A surface that mixes aromatic and aliphatic side chains with charged ones poses a double problem: a binder must cover the nonpolar groups while leaving each charge a partner or access to water. The target here, a two-component response regulator from Imperialibacter (possibly one domain of it), offers such a surface to a 124-residue nanobody. All structures and binding effects described are computed, and none is measured.

Target sequence: MIQETEDQPYLLLADDSEEDADLTARVLRGGKLIEHVVHFYDGAQLLDYVFSSSFRAHPLLLLLDLDMPKTHGLEVLRKMKGDGDKKHIPVVVMSGCSDEGVIKQTYELGVNGFVRKHTQFEKFKEEILHVGEFWLKTNYYPGFWNSRQV

Starting nanobody: QVQLQESGGGLVQAGGSLRLSCTTSGRTSSIPLVSWFRQAPGEEREFVGAINLIIDYTYYADSVKGRFTISRDNAKNTFYLQMNSLKTEDTAVYYCAASRNGMFRPSPRYYDYWGQGTQVTVSS

Here is the predicted structure of the unmutated complex.
């Protein structure tokens, strides 16, 4: 059955690695941080959704992989943070590379956080839990700001 | 638990159209993702398209993009695959499948529930 609920919280995940995406979702669900992880492994597909008329406002967070080879994560970040209606969505970048120039560039574009992807499974899991605890449980969302308009 | 039943298959000439239905029943209240797959004789199951019900967003394989459209009717617990501009290579058994999570996957092994399939035959 199709279940229609406009209040179910969700997280956007953009990552072209099926393994990393699956691990990320399992860790967040296992930690009871979020039930619904909506995954795009193509940054263009993510942008098509976010800027579509069917976009469901107030995702709690976008986890954005910079290492997507077909669609540059920096372009996704630029479009999200450059748009007056989308820039309030928190974006946390994950990258296997800690190039200082790239880190600086993401902050110049207005990223909300930059997290290193660890090659070790336990460290990767730990970082995902830290990100999830803050952004999904501690962080206050601008939904109060948007709900004033209803 | 969740049962899926496809219908609407049949014989159609190339260039024609068909609409397949996938009716869901059982404990369906928290199914976030429904996909269509197809299998031609001697081949493995191939991803066709999916709808993520949390965000109402559709995904399509490149081979069908622009020709096939997925939609739903919440009142009837039914998903549709509208197939236009059909080609002989679209001939296959079509399956609907459901996943208990919103993680889109083109691989059949990530889907928890499957229908029995419906045959689509496109003649030249």
């Amino acid at each position: 059955m199709i279940q229609e609920t406009e209040d179910q919280p969700y997280l956007l995940l953009a990552d072209d690695s099926e393994e990393d995406a699956d691990l990320t979702a399992r860790v967040l669900r296992g930690g009871k941080l979020i039930e619904h992880v909506v995954h795009f492994y193509d940054g263009a597909q993510l942008l098509d959704y976010v800027f579509s008329s069917s976009f469901r406002a107030h995702p709690l967070l976008l986890l954005l992989d910079l290492d997507m080879p077909k669609t540059h994560g920096l372009e996704v970040l630029r479009k999200m943070k450059g748009d007056g209606d989308k820039k309030h969505i928190p974006v946390v970048v994950m990258s296997g590379c800690s190039d200082e120039g790239v880190i600086k560039q993401t902050y110049e574009l207005g990223v909300n956080g930059f997290v290193r992807k660890h090659t070790q499974f336990e460290k990767f899991k730990e970082e995902i839990l830290h990100v999830g605890e803050f952004w999904l449980k501690t962080n206050y969302y601008p939904g109060f700001w948007n709900s004033r308009q209803v | 638990q969740v049962q899926l039943q496809e219908s609407g298959g049949g014989l159609v000439q190339a260039g024609g159209s068909l609409r397949l239905s996938c009716t869901t029943s059982g404990r369906t209240s928290s199914i976030p993702l429904v996909s269509w797959f197809r299998q031609a004789p001697g081949e493995e199951r191939e991803f066709v398209g999916a709808i993520n019900l949390i965000i109402d967003y559709t995904y399509y394989a490149d081979s069908v993009k622009g020709r096939f459209t997925i939609s739903r009717d919440n009142a009837k617990n039914t998903f549709y695959l509208q197939m236009n501009s059909l080609k002989t290579e679209d001939t296959a058994v079509y399956y609907c499948a459901a996943s208990r999570n919103g993680m889109f996957r083109p691989s059949p092994r990530y889907y928890d529930y499957w229908g029995q399939g419906t045959q689509v035959t496109v003649s030249s």

Numbering is sequential along each chain and follows no antibody scheme. In the starting model, the binder's CDR2 residues Ile54, Ile55 and Tyr57 cover target Tyr10, His36, Val38, Phe40 and Tyr49. CDR3 meets the target's helical stretch from Glu18 to Arg29, along with Val37, His39 and Tyr41. Each mutant is made from the running best, initially this design, and compared with it.

Consider Asn101Ser, in CDR3. Predicted affinity is neither appreciably raised nor lowered, and the swap is not kept. Asparagine rests against target Arg29, whereas the shorter serine only grazes it, and binder Tyr57 loses contact with target Gln45. Neither contact appears to count for much in this background.

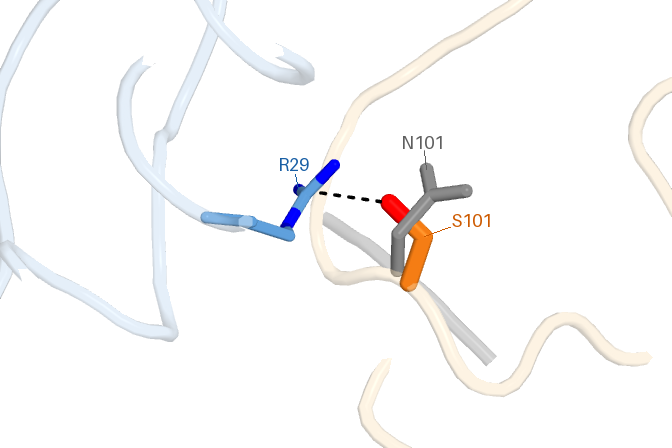
Asn101Ser beside target Arg29, with the old side chain in gray, the new one in orange and the target in blue. In every panel, a dashed line is a polar contact in that particular model; the text counts only contacts that most of the models share.

In the Ile54Asp mutant, predicted recognition of the target is far poorer than in the running best. Isoleucine lies against target Tyr10 and His36, with a backbone hydrogen bond to Arg56. Aspartate yields no reliable bound arrangement, plausibly because burying a carboxylate against these rings strips away its water without compensation.

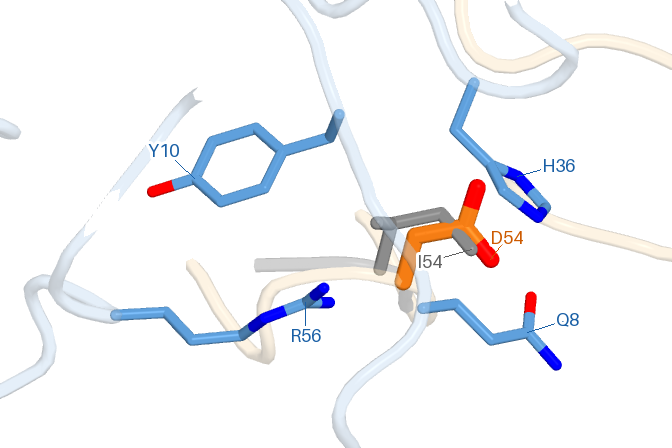
Ile54Asp with target Gln8, Tyr10, His36 and Arg56.

Think of Ile55Tyr as a large downgrade to predicted binding. Isoleucine nestles among target Tyr10, Val38, Phe40 and Tyr49, but with tyrosine the binder cannot be placed with confidence. Although the surroundings are aromatic, they may lack room for a long, rigid phenol.

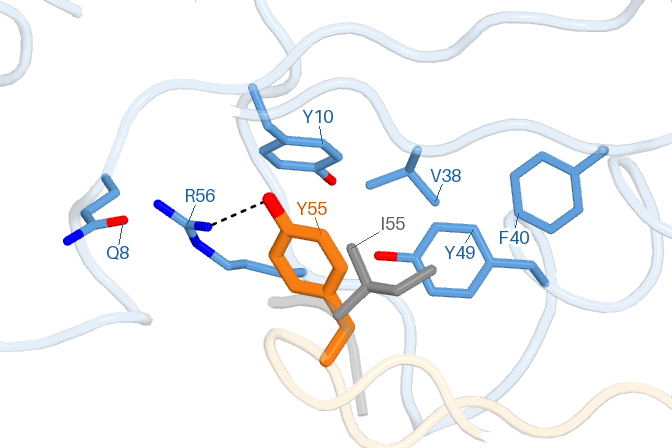
Ile55Tyr among target Tyr10, Val38, Phe40 and Tyr49.

With Leu53Arg included, the binder is expected to track the running best closely, and the swap is set aside. This CDR2 leucine touches target Ile2, while arginine finds no lasting partner. Binder Ile54 and Tyr57 also lose contact with target Tyr10 and Gln45, respectively. Tolerance of a charge suggests that position 53 is peripheral.

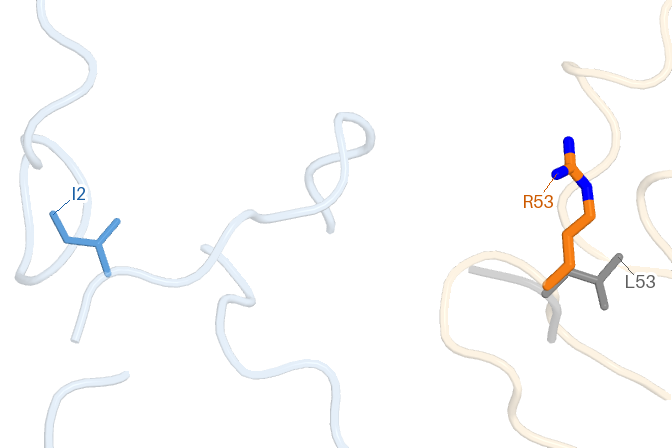
Leu53Arg beside target Ile2.

Consider Ile54Glu. Computed affinity falls sharply relative to the running best. Isoleucine's contacts with target Tyr10, His36 and Arg56 give way to an uncertain placement of the binder. Glutamate's extra methylene does not remedy the failure seen with aspartate, suggesting that this patch disfavors a carboxylate at either length.

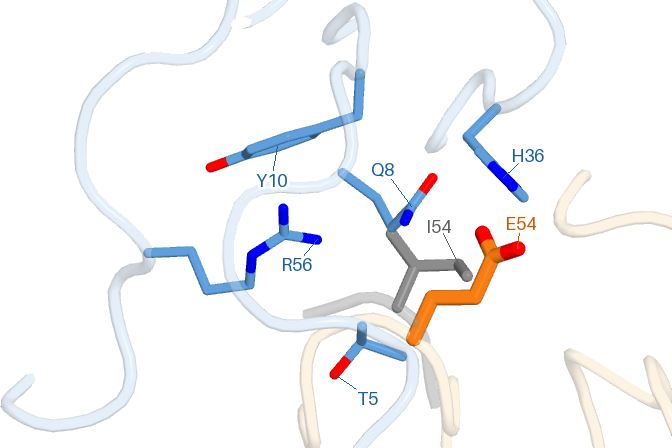
Ile54Glu with target Tyr10, His36 and Arg56.

In the Tyr57Ser mutant, modelled recognition is much poorer. Tyrosine contacts target Phe40, Gln45 and Tyr49 and hydrogen-bonds to Asp48, while serine leaves no well-defined complex. Serine retains a hydroxyl, but probably has neither the reach nor the surface to replace the ring.

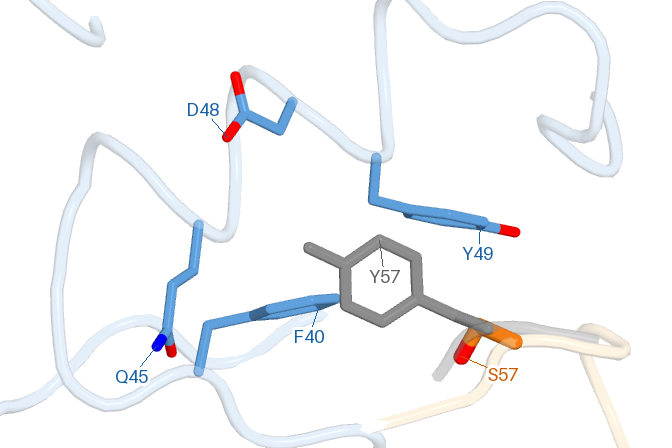
Tyr57Ser with target Phe40, Gln45, Asp48 and Tyr49.

Think of Met103Glu, in CDR3, as roughly neutral for predicted binding; it is not carried forward. Methionine spans target Ala21, Ala25, Val37 and His39. Glutamate keeps only Ala25 but forms a salt bridge with target Arg29. Binder Arg105 gains contacts with target Asp22 and the Ala21 backbone, and binder Pro106 meets target Tyr41. These gains may offset the lost nonpolar contact.

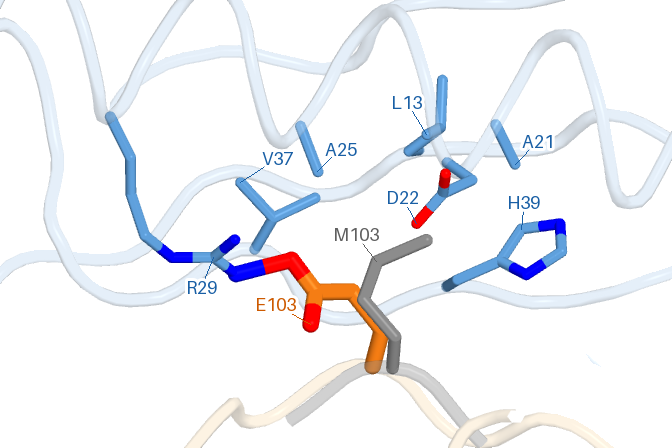
Met103Glu with target Ala21, Ala25, Arg29, Val37 and His39.

As long as Asn52Ser is included, the binder is predicted to outbind the running best by a wide margin, and this mutant takes its place. The CDR2 asparagine merely brushes target Val38, and serine has no persistent target contact. Binder Pro106 gains target Tyr41, while binder Tyr57 loses target Gln45. These changes do not explain so large an effect; the smaller residue may let the loop settle better.

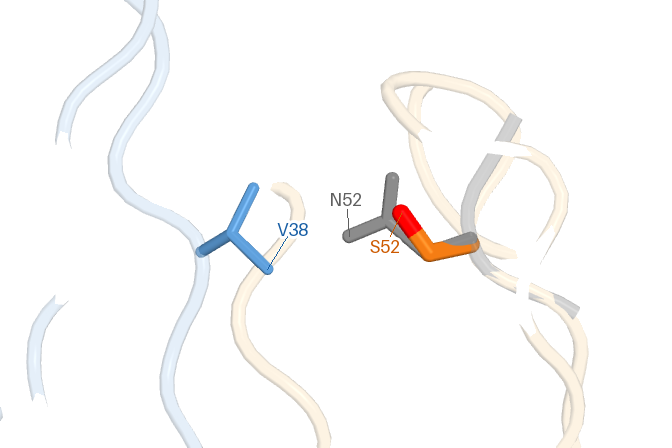
Asn52Ser beside target Val38.

Consider Tyr57Ile, on the Ser52 background. Predicted affinity is lowered. Isoleucine preserves the contacts with target Phe40 and Tyr49 but cannot hydrogen-bond to Asp48. Binder Ile55 and Tyr59 lose target Phe40, binder Phe104 loses target Tyr41, and binder Asp56 approaches the like-charged target Glu6. Nonpolar bulk seems to replace only part of what tyrosine supplies.

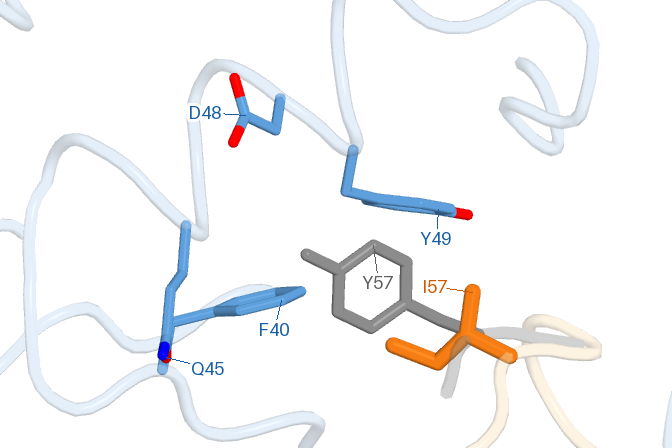
Tyr57Ile with target Phe40, Gln45, Asp48 and Tyr49.

In the Met103Phe mutant, computed recognition is far poorer than in the running best. Phenylalanine retains methionine's partners and adds target Asp22, while binder Tyr59 and Phe104 switch partners and binder Tyr110 reaches target Glu18. The contacts alone do not account for the loss. A rigid ring may fit badly between helix and strand, where flexible methionine or glutamate can adapt.

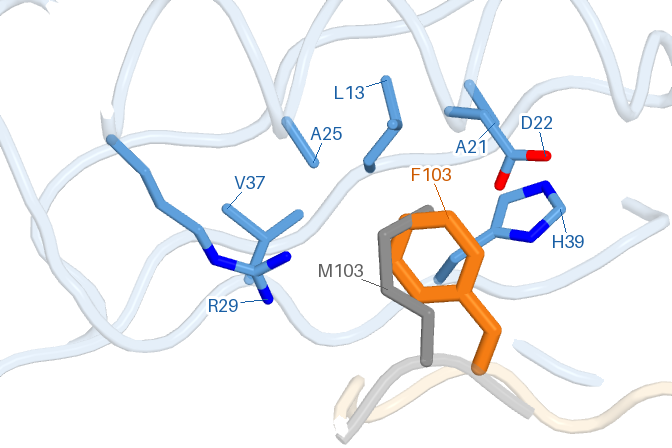
Met103Phe with target Ala21, Asp22, Ala25, Val37 and His39.

Think of Pro106Tyr, in CDR3, as an upgrade to predicted binding; it joins Ser52 in the running best. Both proline and tyrosine lie against target Tyr41, so no new partner explains the gain. Tyrosine may offer that ring a broader face, or removing proline may relax the loop's backbone.

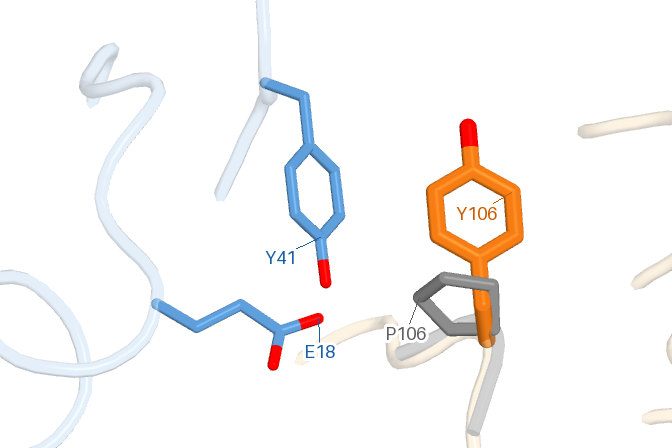
Pro106Tyr with target Glu18 and Tyr41.

With Arg105Leu included, the binder is expected to underperform the running best. This CDR3 arginine touches target Glu18, forms a salt bridge with Asp22 and hydrogen-bonds to His39. Leucine keeps only the Glu18 contact. New backbone hydrogen bonds link binder Tyr106 and Ser107 to the target, but apparently do not repay the loss of arginine's polar interactions beside an acidic helix.

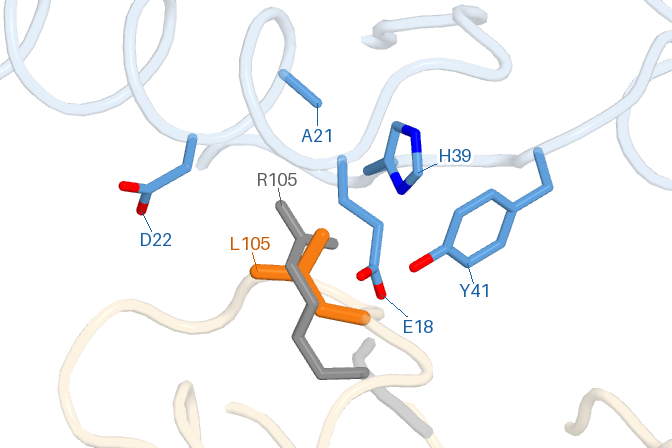
Arg105Leu with target Glu18, Asp22, His39 and Tyr41.

Consider Ile55Trp. Modelled affinity drops steeply. Isoleucine in the running best fits against target Tyr10, Val38 and Tyr49, whereas tryptophan gives no dependable binding geometry. As with tyrosine, the likely difficulty is too much bulk for a space suited to a compact aliphatic group.

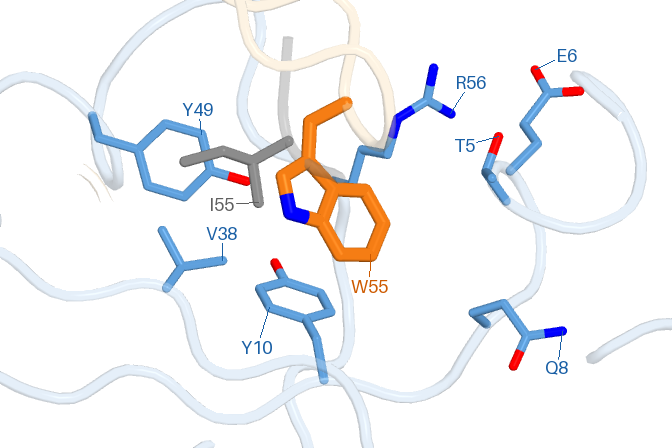
Ile55Trp among target Tyr10, Val38, Tyr49 and Arg56.

In the Ile54Leu mutant, predicted recognition is far poorer. Leucine keeps the contacts with target Tyr10 and His36 and the backbone hydrogen bond to Arg56, but loses Val38, which isoleucine reaches in this background. That is a small visible change for so large a penalty. Because the residues are isomers, it suggests that the position of the branch matters as well as hydrophobicity.

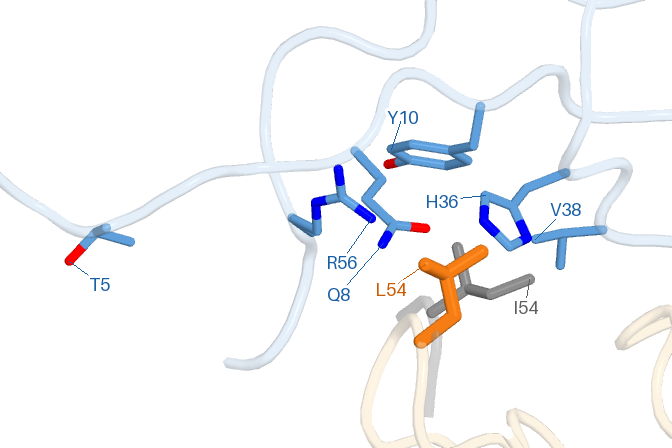
Ile54Leu with target Tyr10, His36, Val38 and Arg56.

Think of Ile55Tyr, now alongside Ser52 and Tyr106, as a large downgrade to computed binding once more. Isoleucine's fit against target Tyr10, Val38 and Tyr49 gives way to an unresolved arrangement. The same result in both backgrounds points to a local steric limit.

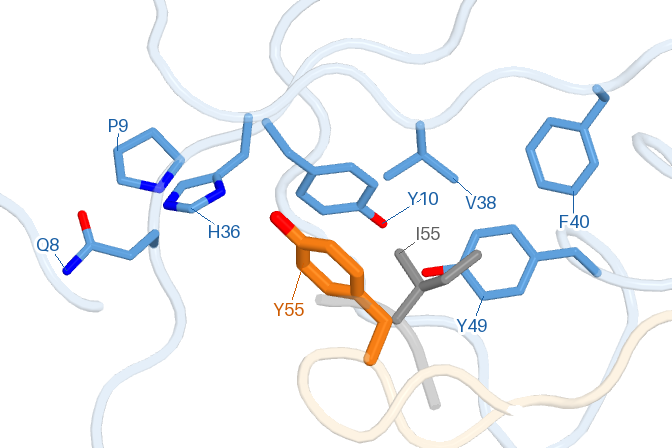
Ile55Tyr with target Tyr10, His36, Val38, Phe40 and Tyr49.

With Asn101Ser added to Ser52 and Tyr106, the binder is predicted to outbind the running best, and the swap is kept. Serine preserves the backbone hydrogen bond that asparagine now makes to target Arg29, but no longer presses against that residue. Binder Arg105 and Ser107 gain hydrogen bonds to target Gln45 and Glu18, respectively. The swap was neutral earlier, so its benefit may depend on how the intervening swaps position CDR3.

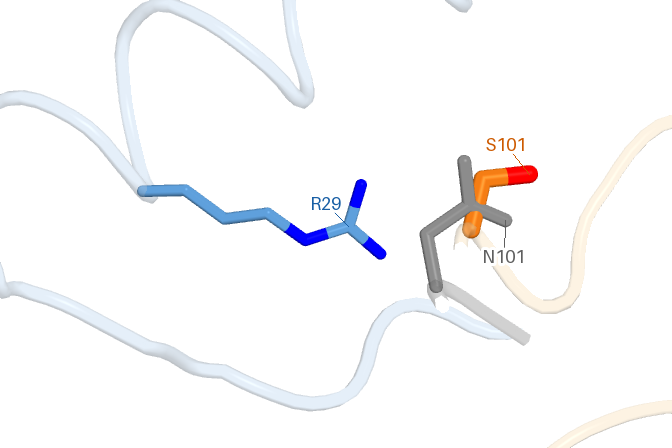
Asn101Ser beside target Arg29.

Consider Tyr106Gly. Relative to the new running best, predicted affinity is greatly lowered. Tyrosine lies against target Tyr41 and hydrogen-bonds to Gln45, whereas glycine only skims Glu18. Binder Arg105 also loses target Tyr41 and Gln45, and binder Arg109 loses its salt bridge with target Glu18. Removing the ring and freeing the backbone probably loosens this whole segment.

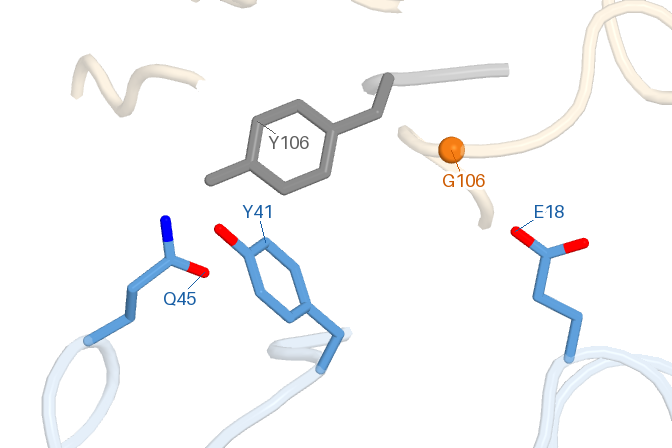
Tyr106Gly with target Glu18, Tyr41 and Gln45.

In the Phe104Leu mutant, modelled recognition is poorer than in the running best. The CDR3 phenylalanine now covers target Glu18, Ala21, Asp22 and His39, while leucine makes only a backbone hydrogen bond to Tyr41. Binder Arg105 and Tyr106 lose their hydrogen bonds to target Gln45. Gains elsewhere, including a hydrogen bond from binder Tyr57 to target Asp48, seem insufficient to replace the flat ring.

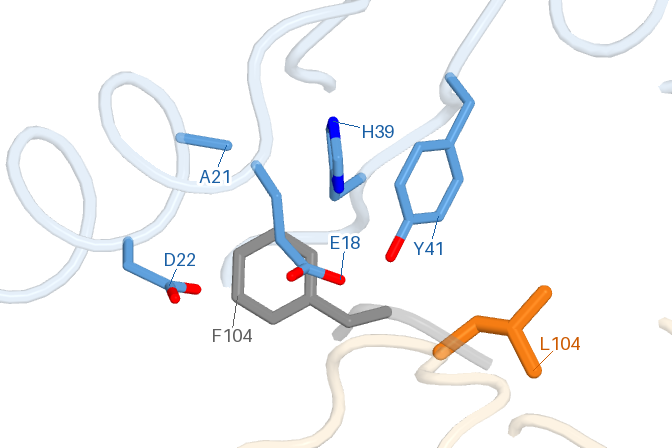
Phe104Leu with target Glu18, Ala21, Asp22, His39 and Tyr41.

The best design overall is Asn52Ser/Asn101Ser/Pro106Tyr. Its interface is modelled with confidence, and it is predicted to bind far better than the start.

Final nanobody: QVQLQESGGGLVQAGGSLRLSCTTSGRTSSIPLVSWFRQAPGEEREFVGAISLIIDYTYYADSVKGRFTISRDNAKNTFYLQMNSLKTEDTAVYYCAASRSGMFRYSPRYYDYWGQGTQVTVSS

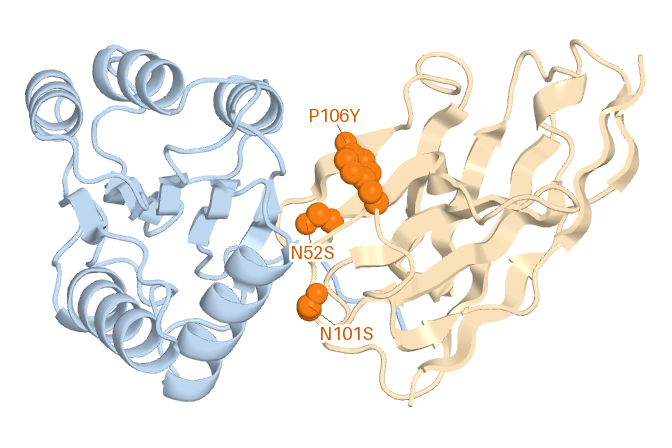
The final complex, with the target in pale blue, the binder in pale orange and the side chains that differ from the start as orange spheres.

For this target, the predictions favor a closely fitted, nonpolar CDR2. Binder positions 54 and 55 are best served by isoleucine against target Tyr10, His36, Val38 and Tyr49, and position 57 by tyrosine beside target Tyr49. In CDR3, they favor flexible methionine at 103, with glutamate comparable in the starting background, phenylalanine at 104 against the helix, hydrogen-bonding arginine at 105, and tyrosine at 106 against target Tyr41 and Gln45. Binder Ser107 and Arg109 supply polar partners for target Glu18. Small serine is preferred at binder position 52 and, once Ser52 and Tyr106 are present, at 101. The swaps to avoid, by these predictions, are acids or even leucine at 54, large rings at 55, phenylalanine at 103, leucine at 105, and removal of the aromatic rings at 57, 104 and 106.